Researcher: The target is the flagellar secretion chaperone FliS from Clostridia: MTVTNPYQQYLDNQINTATPEKLLLMLLDGGIRFCQKAVQAIEQKDISEAHTNLVKAQNIVLELLATLDRSYPIAENLAALYDYMNRRLIEANIKKDATIINEVIGFFKELKEAFAQAALIAKNNNNSMVRGGLNVAK

The starting minibinder is: DSFEEALEDHEDVIREARDSSPEEALEALERNGITSPIGMIAAYYYLARESGNPEFLEDFYNAFGARR

Co-folded model of the target and the binder:
């Protein structure tokens, strides 16, 4: 159960009404934020806070892994990357090593951008044979 | 950037593959030694972004399995 305030209720409403694409982007954003909080906690020597946030980041990775559609061949490469990220987060937690966490943050950010771009183009394809504008990141 | 680092060793192969069909491009990437998970994801994303062929991005998007 979440603690209810206007801002928290707004976030809960977004989760309950989000498209599948938005939900996945929120997972990736969550992974980034938990990892960033873990780095900050390590810098402040707050080992308990670092552990808590690294476990939350691992749970995000496990959810991403569970969500994969393995019928698409590229999903096997995604599964291997998620497995690597999980193993790195475990090692980072054991060693309290922010460098390893920053590596994982990098993968989360790249996956987020790649998925967001893929989702945008897939949606334009589904809407019409009439070409809409493409927003290609550079 | 981890994706850019993965691409550095295979830039020539990726350029050659961008004009291929999705199936030909995947075969070319594998044939030319892109076998690591991060390398294949990076190459696939780069081709998808540059090719204009929606099938690259559509398969990539679907692979994430964004469902309730």
């Amino acid at each position: 159960m979440t603690v209810t305030n206007p801002y928290q209720q707004y976030l809960d409403n977004q989760i309950n009404t989000a498209t599948p694409e938005k939900l996945l982007l929120m997972l990736l954003d969550g992974g980034i934020r938990f990892c960033q909080k873990a780095v900050q906690a390590i810098e402040q020597k707050d080992i308990s806070e670092a552990h808590t946030n690294l476990v939350k980041a691992q749970n995000i990775v496990l959810e991403l892994l569970a969500t994969l559609d393995r019928s698409y061949p590229i999903a096997e490469n995604l599964a291997a990357l998620y497995d690597y990220m999980n193993r790195r987060l475990i090692e980072a937690n054991i060693k309290k090593d922010a460098t390893i966490i920053n590596e994982v943050i990098g993968f989360f950010k790249e996956l987020k951008e790649a998925f967001a771009q893929a989702a945008l183009i897939a949606k334009n394809n589904n809407n019409s044979m009439v070409r809409g504008g493409l927003n290609v990141a550079k | 950037d981890s994706f850019e680092e993965a691409l550095e060793d295979h830039e020539d192969v990726i350029r050659e593959a961008r004009d291929s069909s999705p199936e030909e491009a995947l075969e070319a990437l594998e044939r030319n030694g892109i076998t690591s998970p991060i390398g294949m994801i990076a190459a696939y994303y780069y081709l998808a972004r540059e090719s204009g062929n929606p099938e690259f991005l559509e398969d990539f998007y679907n692979a994430f399995g964004a469902r309730r």

All structures and effects come from comparing computed predictions, not from measurements.

The first round puts Gly65Val in the binder's tail loop. What happens?

Modeller: Predicted affinity is far lower. Gly65 only grazes target Thr67 and Asp69, and the valine variant has no reliable placement. In this sequence, the loop may need glycine's small size or backbone freedom.

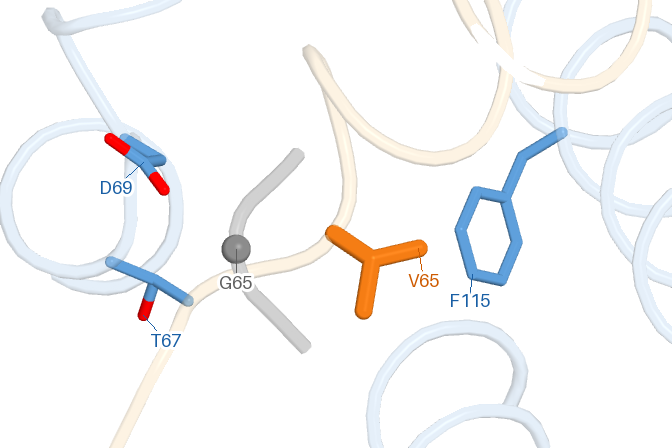
Gly65Val overlaid on the earlier pose, with the old residue gray, the new one orange, and target Thr67, Asp69 and Phe115 blue. These views use one predicted model apiece and draw its polar contacts as dashes; some don't hold up in repeat predictions, and the text doesn't count them.

Researcher: What about Tyr61Leu/Ala63Ile in helix 5?

Modeller: The pair is expected to hurt badly. Tyr61 hydrogen-bonds to target Glu21 and lies against Phe115, Ala118, Ala119 and Ala122. Binder Ala63 touches target Ala75 and shares a backbone hydrogen bond with Asp69. The variant cannot be placed with confidence. Losing the ring or crowding the alanine's site could be responsible, but neither is isolated.

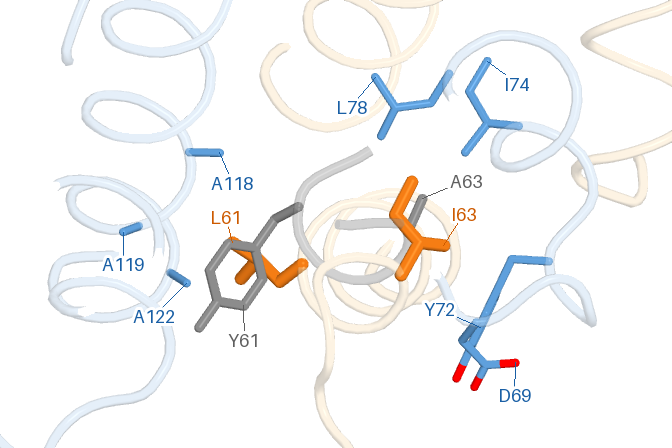
Tyr61Leu/Ala63Ile with target residues including Asp69, Tyr72, Ala118 and Ala122.

Researcher: And Tyr61Arg alone?

Modeller: It is predicted to bind more weakly. Arginine forms a salt bridge with target Glu21 and keeps Phe115 and Ala119, but loses Ala118 and Ala122. The charge pair apparently cannot replace a flat ring over this largely nonpolar patch.

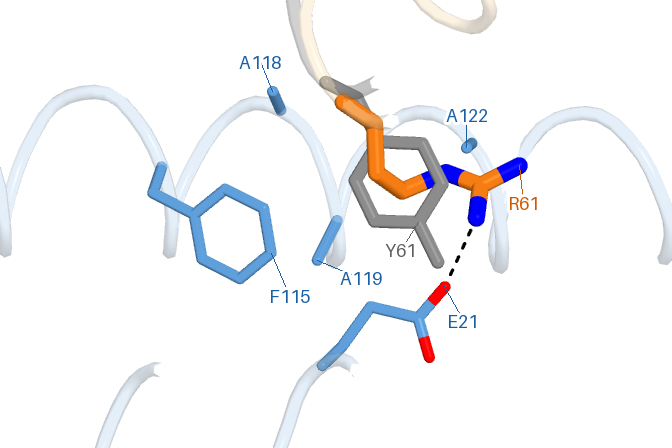
Tyr61Arg with target Glu21, Phe115, Ala118, Ala119 and Ala122.

Researcher: How does Glu23Arg/Glu55Gln, in helices 3 and 5, fare?

Modeller: Predicted affinity is higher, and both substitutions enter the parent sequence. Neither glutamate has a lasting target contact, nor does Gln55, but Arg23 rests against target Pro73. That contact may help, as may removing negative charge near a site containing several acidic residues. Neither substitution can take the credit alone.

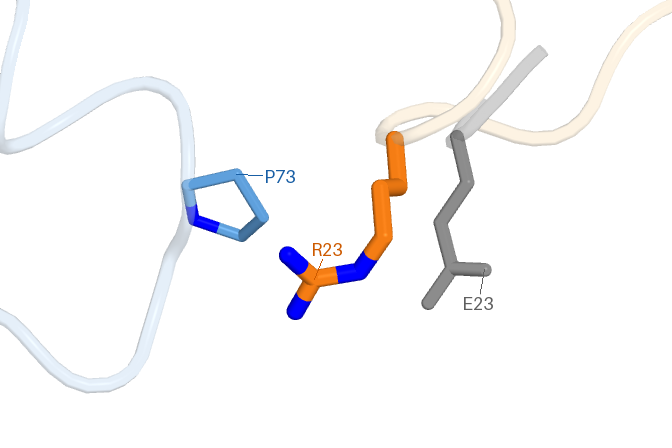
Glu23Arg beside target Pro73, with the old binder overlaid on the new pose.

Researcher: What does Tyr45Phe do in helix 4?

Modeller: Predicted affinity is about the same, so the parent sequence keeps tyrosine. The ring still meets target Ala114 and adds Gln117, suggesting the hydroxyl is dispensable. Elsewhere, binder Phe64 gains a backbone hydrogen bond to target Thr67 but loses Leu111, and binder Ala66 loses target Leu24 and Phe115.

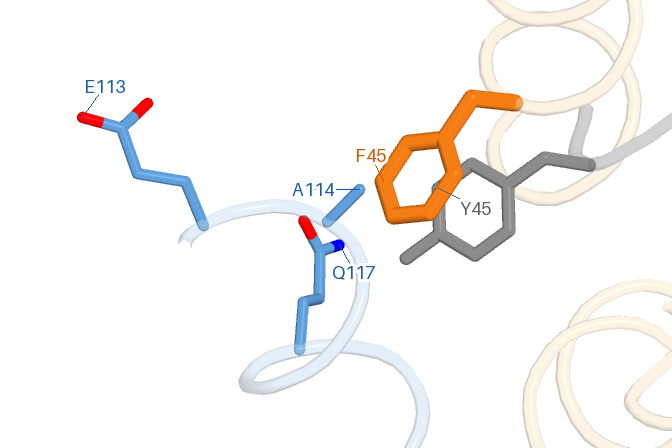
Tyr45Phe with target Glu113, Ala114 and Gln117.

Researcher: And Asp59Glu in helix 5?

Modeller: It is expected to make little difference and is not kept. Either acid leans on target Tyr72, so the extra methylene seems to offer nothing new.

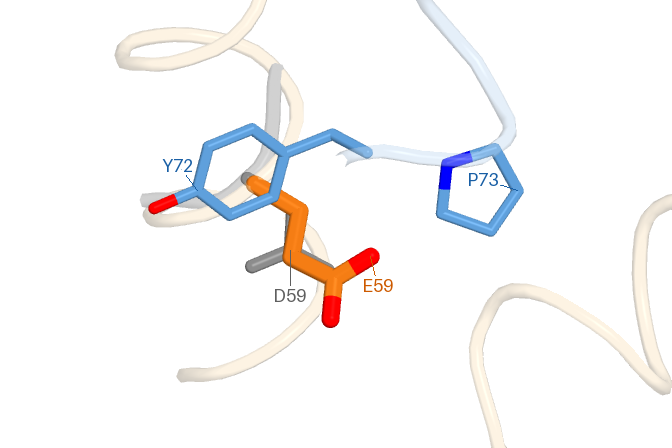
Asp59Glu with target Tyr72 and Pro73.

Researcher: What comes of Leu26Phe/Asp59Gly, in helices 3 and 5?

Modeller: This variant is predicted to bind more weakly than the parent sequence. Leu26 covers target Pro73 and Ile74, whereas phenylalanine meets Asn77 instead. Gly59 only brushes target Tyr72 and Ile74, giving up aspartate's firmer contact with the tyrosine, and binder Arg23 loses target Pro73. Glycine can also destabilize a helix, so either substitution could be to blame.

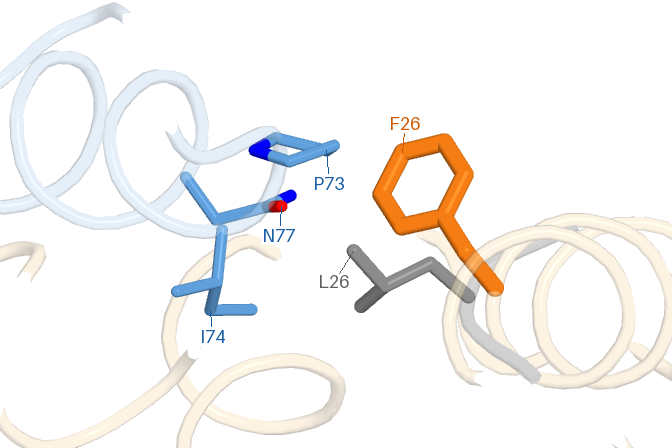
Leu26Phe with target Pro73, Ile74 and Asn77.

Researcher: Back in helix 5, what about Tyr61Phe?

Modeller: Predicted affinity is essentially unchanged, and tyrosine stays. Phenylalanine loses the hydrogen bond to target Glu21 but still lies against Glu21, Phe115, Ala118 and Ala119. Alongside the arginine result, this suggests that the aromatic ring matters more than the polar bond.

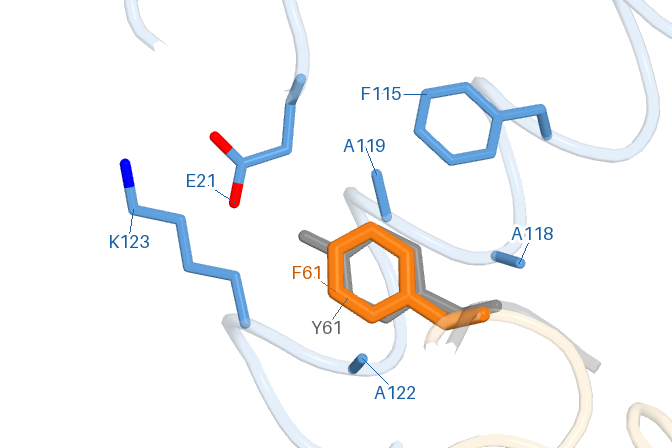
Tyr61Phe with target residues including Glu21, Phe115, Ala118 and Ala119.

Researcher: And Leu57Ala, in the same helix?

Modeller: That is expected to help, and it joins the parent sequence. Leucine contacts target Ala118 and Ile121, while alanine keeps only Ile121. However, binder Arg49 now reaches target Gln117, binder Pro54 meets target Asn125, and binder Glu58 meets target Ala122. A smaller side chain plausibly lets its neighbours settle closer to the target helix.

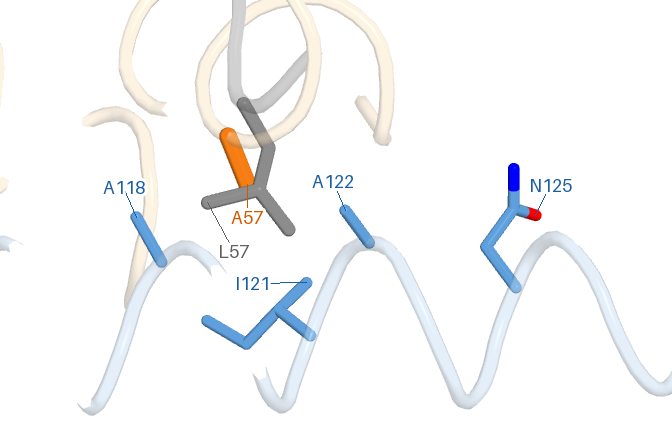
Leu57Ala with target Ala118, Ile121, Ala122 and Asn125.

Researcher: What does Ala66Lys do in the binder's tail?

Modeller: Modelled affinity holds level, and the substitution is not kept. Alanine sits against target Pro20, Leu24 and Phe115, whereas lysine merely skims Thr67. The contacts do not explain why leaving that nonpolar patch costs so little.

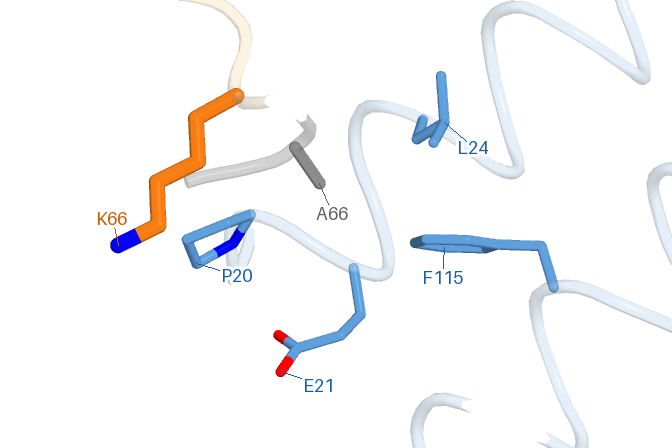
Ala66Lys with target Pro20, Glu21, Leu24 and Phe115.

Researcher: And Gly65Ile next door?

Modeller: It is predicted to bind far more weakly. Glycine's light touch on target Thr67 and Asp69 gives way to a complex with no dependable arrangement. Like valine, isoleucine branches close to the backbone, which this loop seems to accommodate poorly when otherwise unchanged.

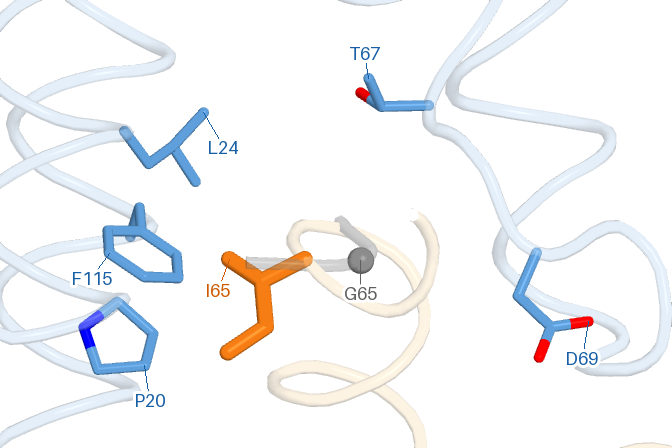
Gly65Ile with target Pro20, Leu24, Thr67, Asp69 and Phe115.

Researcher: How does Phe64Trp fare at the end of helix 5?

Modeller: Predicted affinity is lower. Phenylalanine nestles among target Leu24, Leu78, Leu111 and Phe115. Tryptophan trades Leu111 for Ala114 while keeping the others and the backbone hydrogen bond to Thr67. The larger ring probably fits this hydrophobic pocket less well.

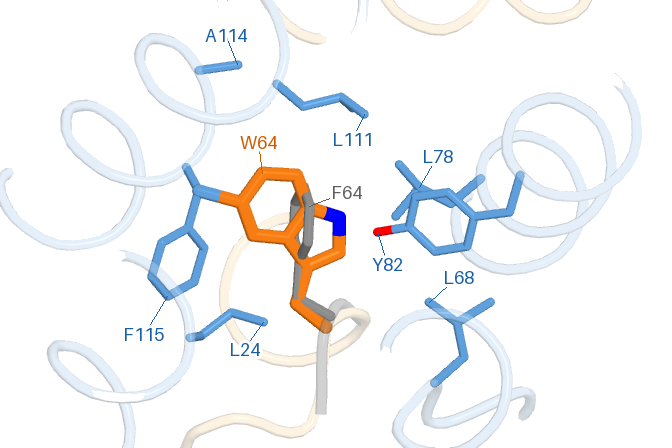
Phe64Trp with target residues including Leu24, Leu78, Leu111, Ala114 and Phe115.

Researcher: What about Glu58Asp, earlier in that helix?

Modeller: It is expected neither to help nor to hurt, so glutamate remains. Contact with target Ala122 gives way to a hydrogen bond to Asn125, which also bonds to the backbone of binder Pro54. Meanwhile, binder Arg49 loses target Gln117, and binder Phe64 loses its bond to target Thr67. The gains and losses may cancel.

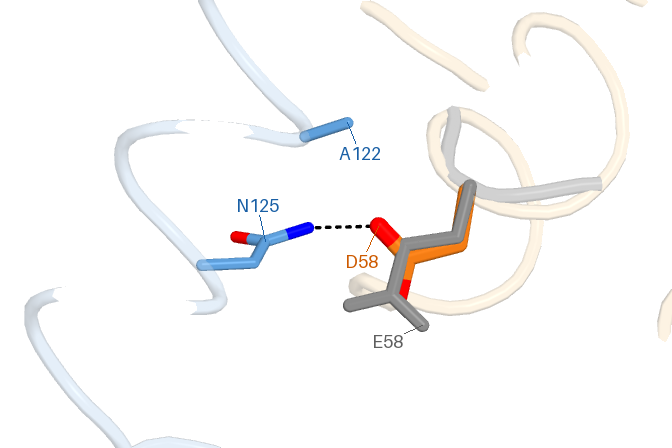
Glu58Asp with target Ala122 and Asn125.

Researcher: And Ile38Arg in helix 4?

Modeller: Predicted binding is much the same, and isoleucine stays. Arginine preserves the contact with target Phe107 and adds a salt bridge to Glu110. The cost of drawing charges out of water may offset that attraction.

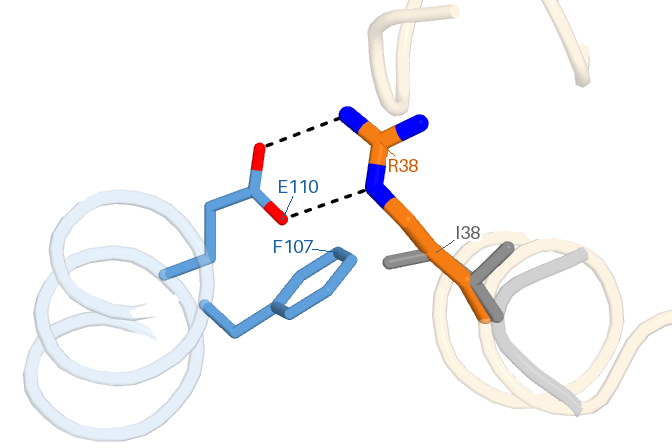
Ile38Arg with target Phe107 and Glu110.

Researcher: What happens with Ser2Arg in helix 1?

Modeller: No real change in affinity is predicted, so the parent sequence stands. The backbone hydrogen bond to target Glu110 persists, as it needs no particular side chain. Arginine also lies along Glu110, and binder Arg68 gains a hydrogen bond to the backbone of target Ala66. Contacts so near the binder's ends may be too mobile to add much.

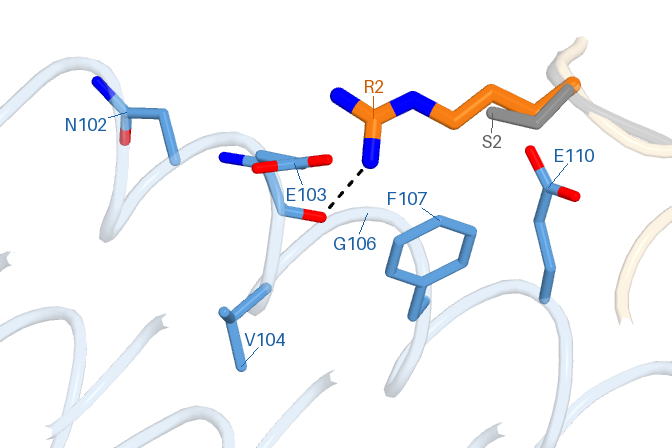
Ser2Arg with target residues including Glu103, Phe107 and Glu110.

Researcher: What does the round with Gly65Val/Ala66Arg in the tail give?

Modeller: Predicted affinity is about level with the parent sequence, and the pair is not kept. Where glycine grazes target Thr67 and Asp69, valine takes up Pro20 and Leu24, previously covered by binder Ala66. Arg66 instead hydrogen-bonds to the target backbone at Ala66, Thr67 and Leu68, and rests on Asp69. This rearrangement may explain why valine is tolerated here, although the parent sequence has also changed since the first round.

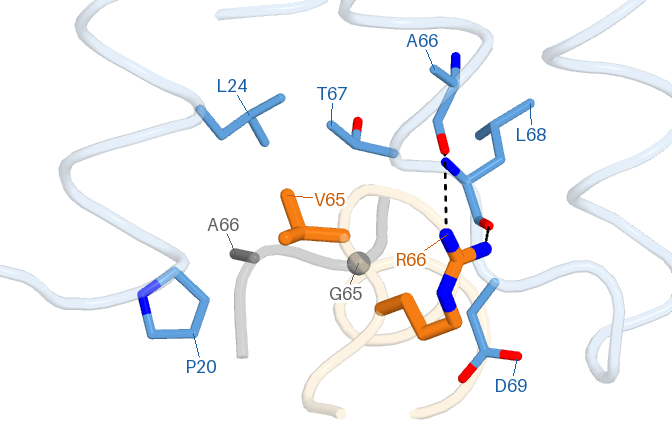
Gly65Val/Ala66Arg with target Pro20, Leu24 and Ala66 through Asp69, the old binder overlaid on the new pose.

Researcher: And Ile38Glu/Arg67Pro, in helix 4 and the tail?

Modeller: The pair is predicted to bind about as tightly and is not carried forward. Glu38 retains isoleucine's contact with target Phe107. Binder Arg67 hardly reaches target Pro20, whereas proline settles against Leu23, Leu24, Leu27 and Thr67. That mostly nonpolar gain might be offset by placing an acid near target Glu110, but the effects are not separated.

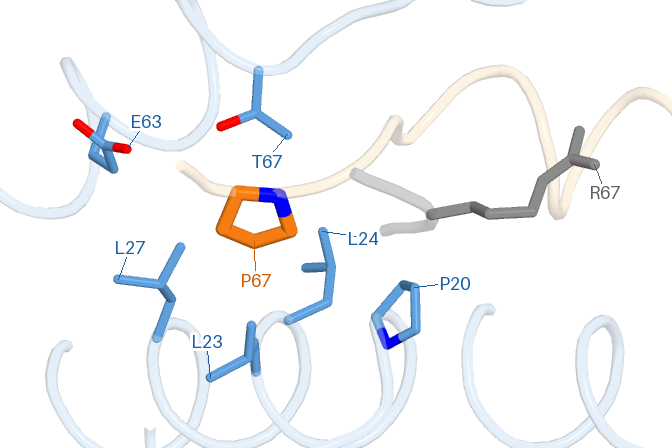
Arg67Pro with target residues including Leu23, Leu24, Leu27 and Thr67, the old binder overlaid on the new pose.

Researcher: Which design comes out best overall?

Modeller: The one carrying Glu23Arg/Glu55Gln/Leu57Ala. It is predicted to bind far more tightly than the start, with a confidently modelled interface.

Its sequence is: DSFEEALEDHEDVIREARDSSPREALEALERNGITSPIGMIAAYYYLARESGNPQFAEDFYNAFGARR

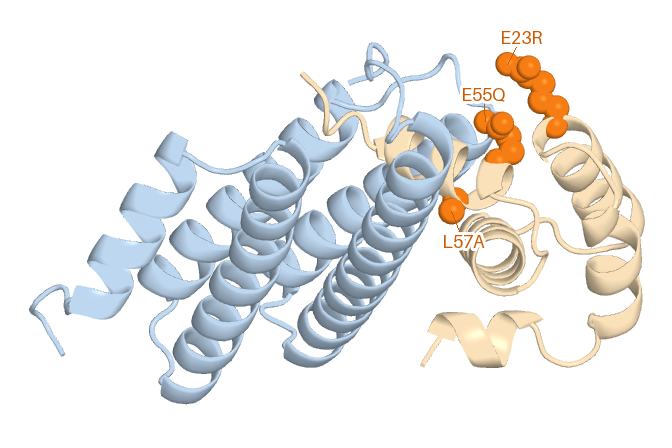
The final complex, with the target pale blue, the binder pale orange and the side chains that differ from the start as orange spheres.

Researcher: So what does this target want from a binder?

Modeller: The predictions favor a closely fitting, largely nonpolar face on helices 4 and 5. Binder position 64 prefers phenylalanine to tryptophan in the target's leucine-rich pocket. Position 61 favors tyrosine or phenylalanine over target Phe115 and the nearby alanines, and position 57 does better with alanine than leucine. Binder Ile41 and Phe60 also cover hydrophobic surface around target Leu78, though no substitution tests them. Arg23 and Gln55 are favored as a pair.

The predictions argue against arginine at binder position 61, against valine or isoleucine at 65 as a lone substitution, and against Tyr61Leu/Ala63Ile and Leu26Phe/Asp59Gly. Positions 2, 38, 45, 58 and 66 tolerate the alternatives tried, but added salt bridges and hydrogen bonds bring no clear predicted gain. Side-chain size and shape appear to matter more.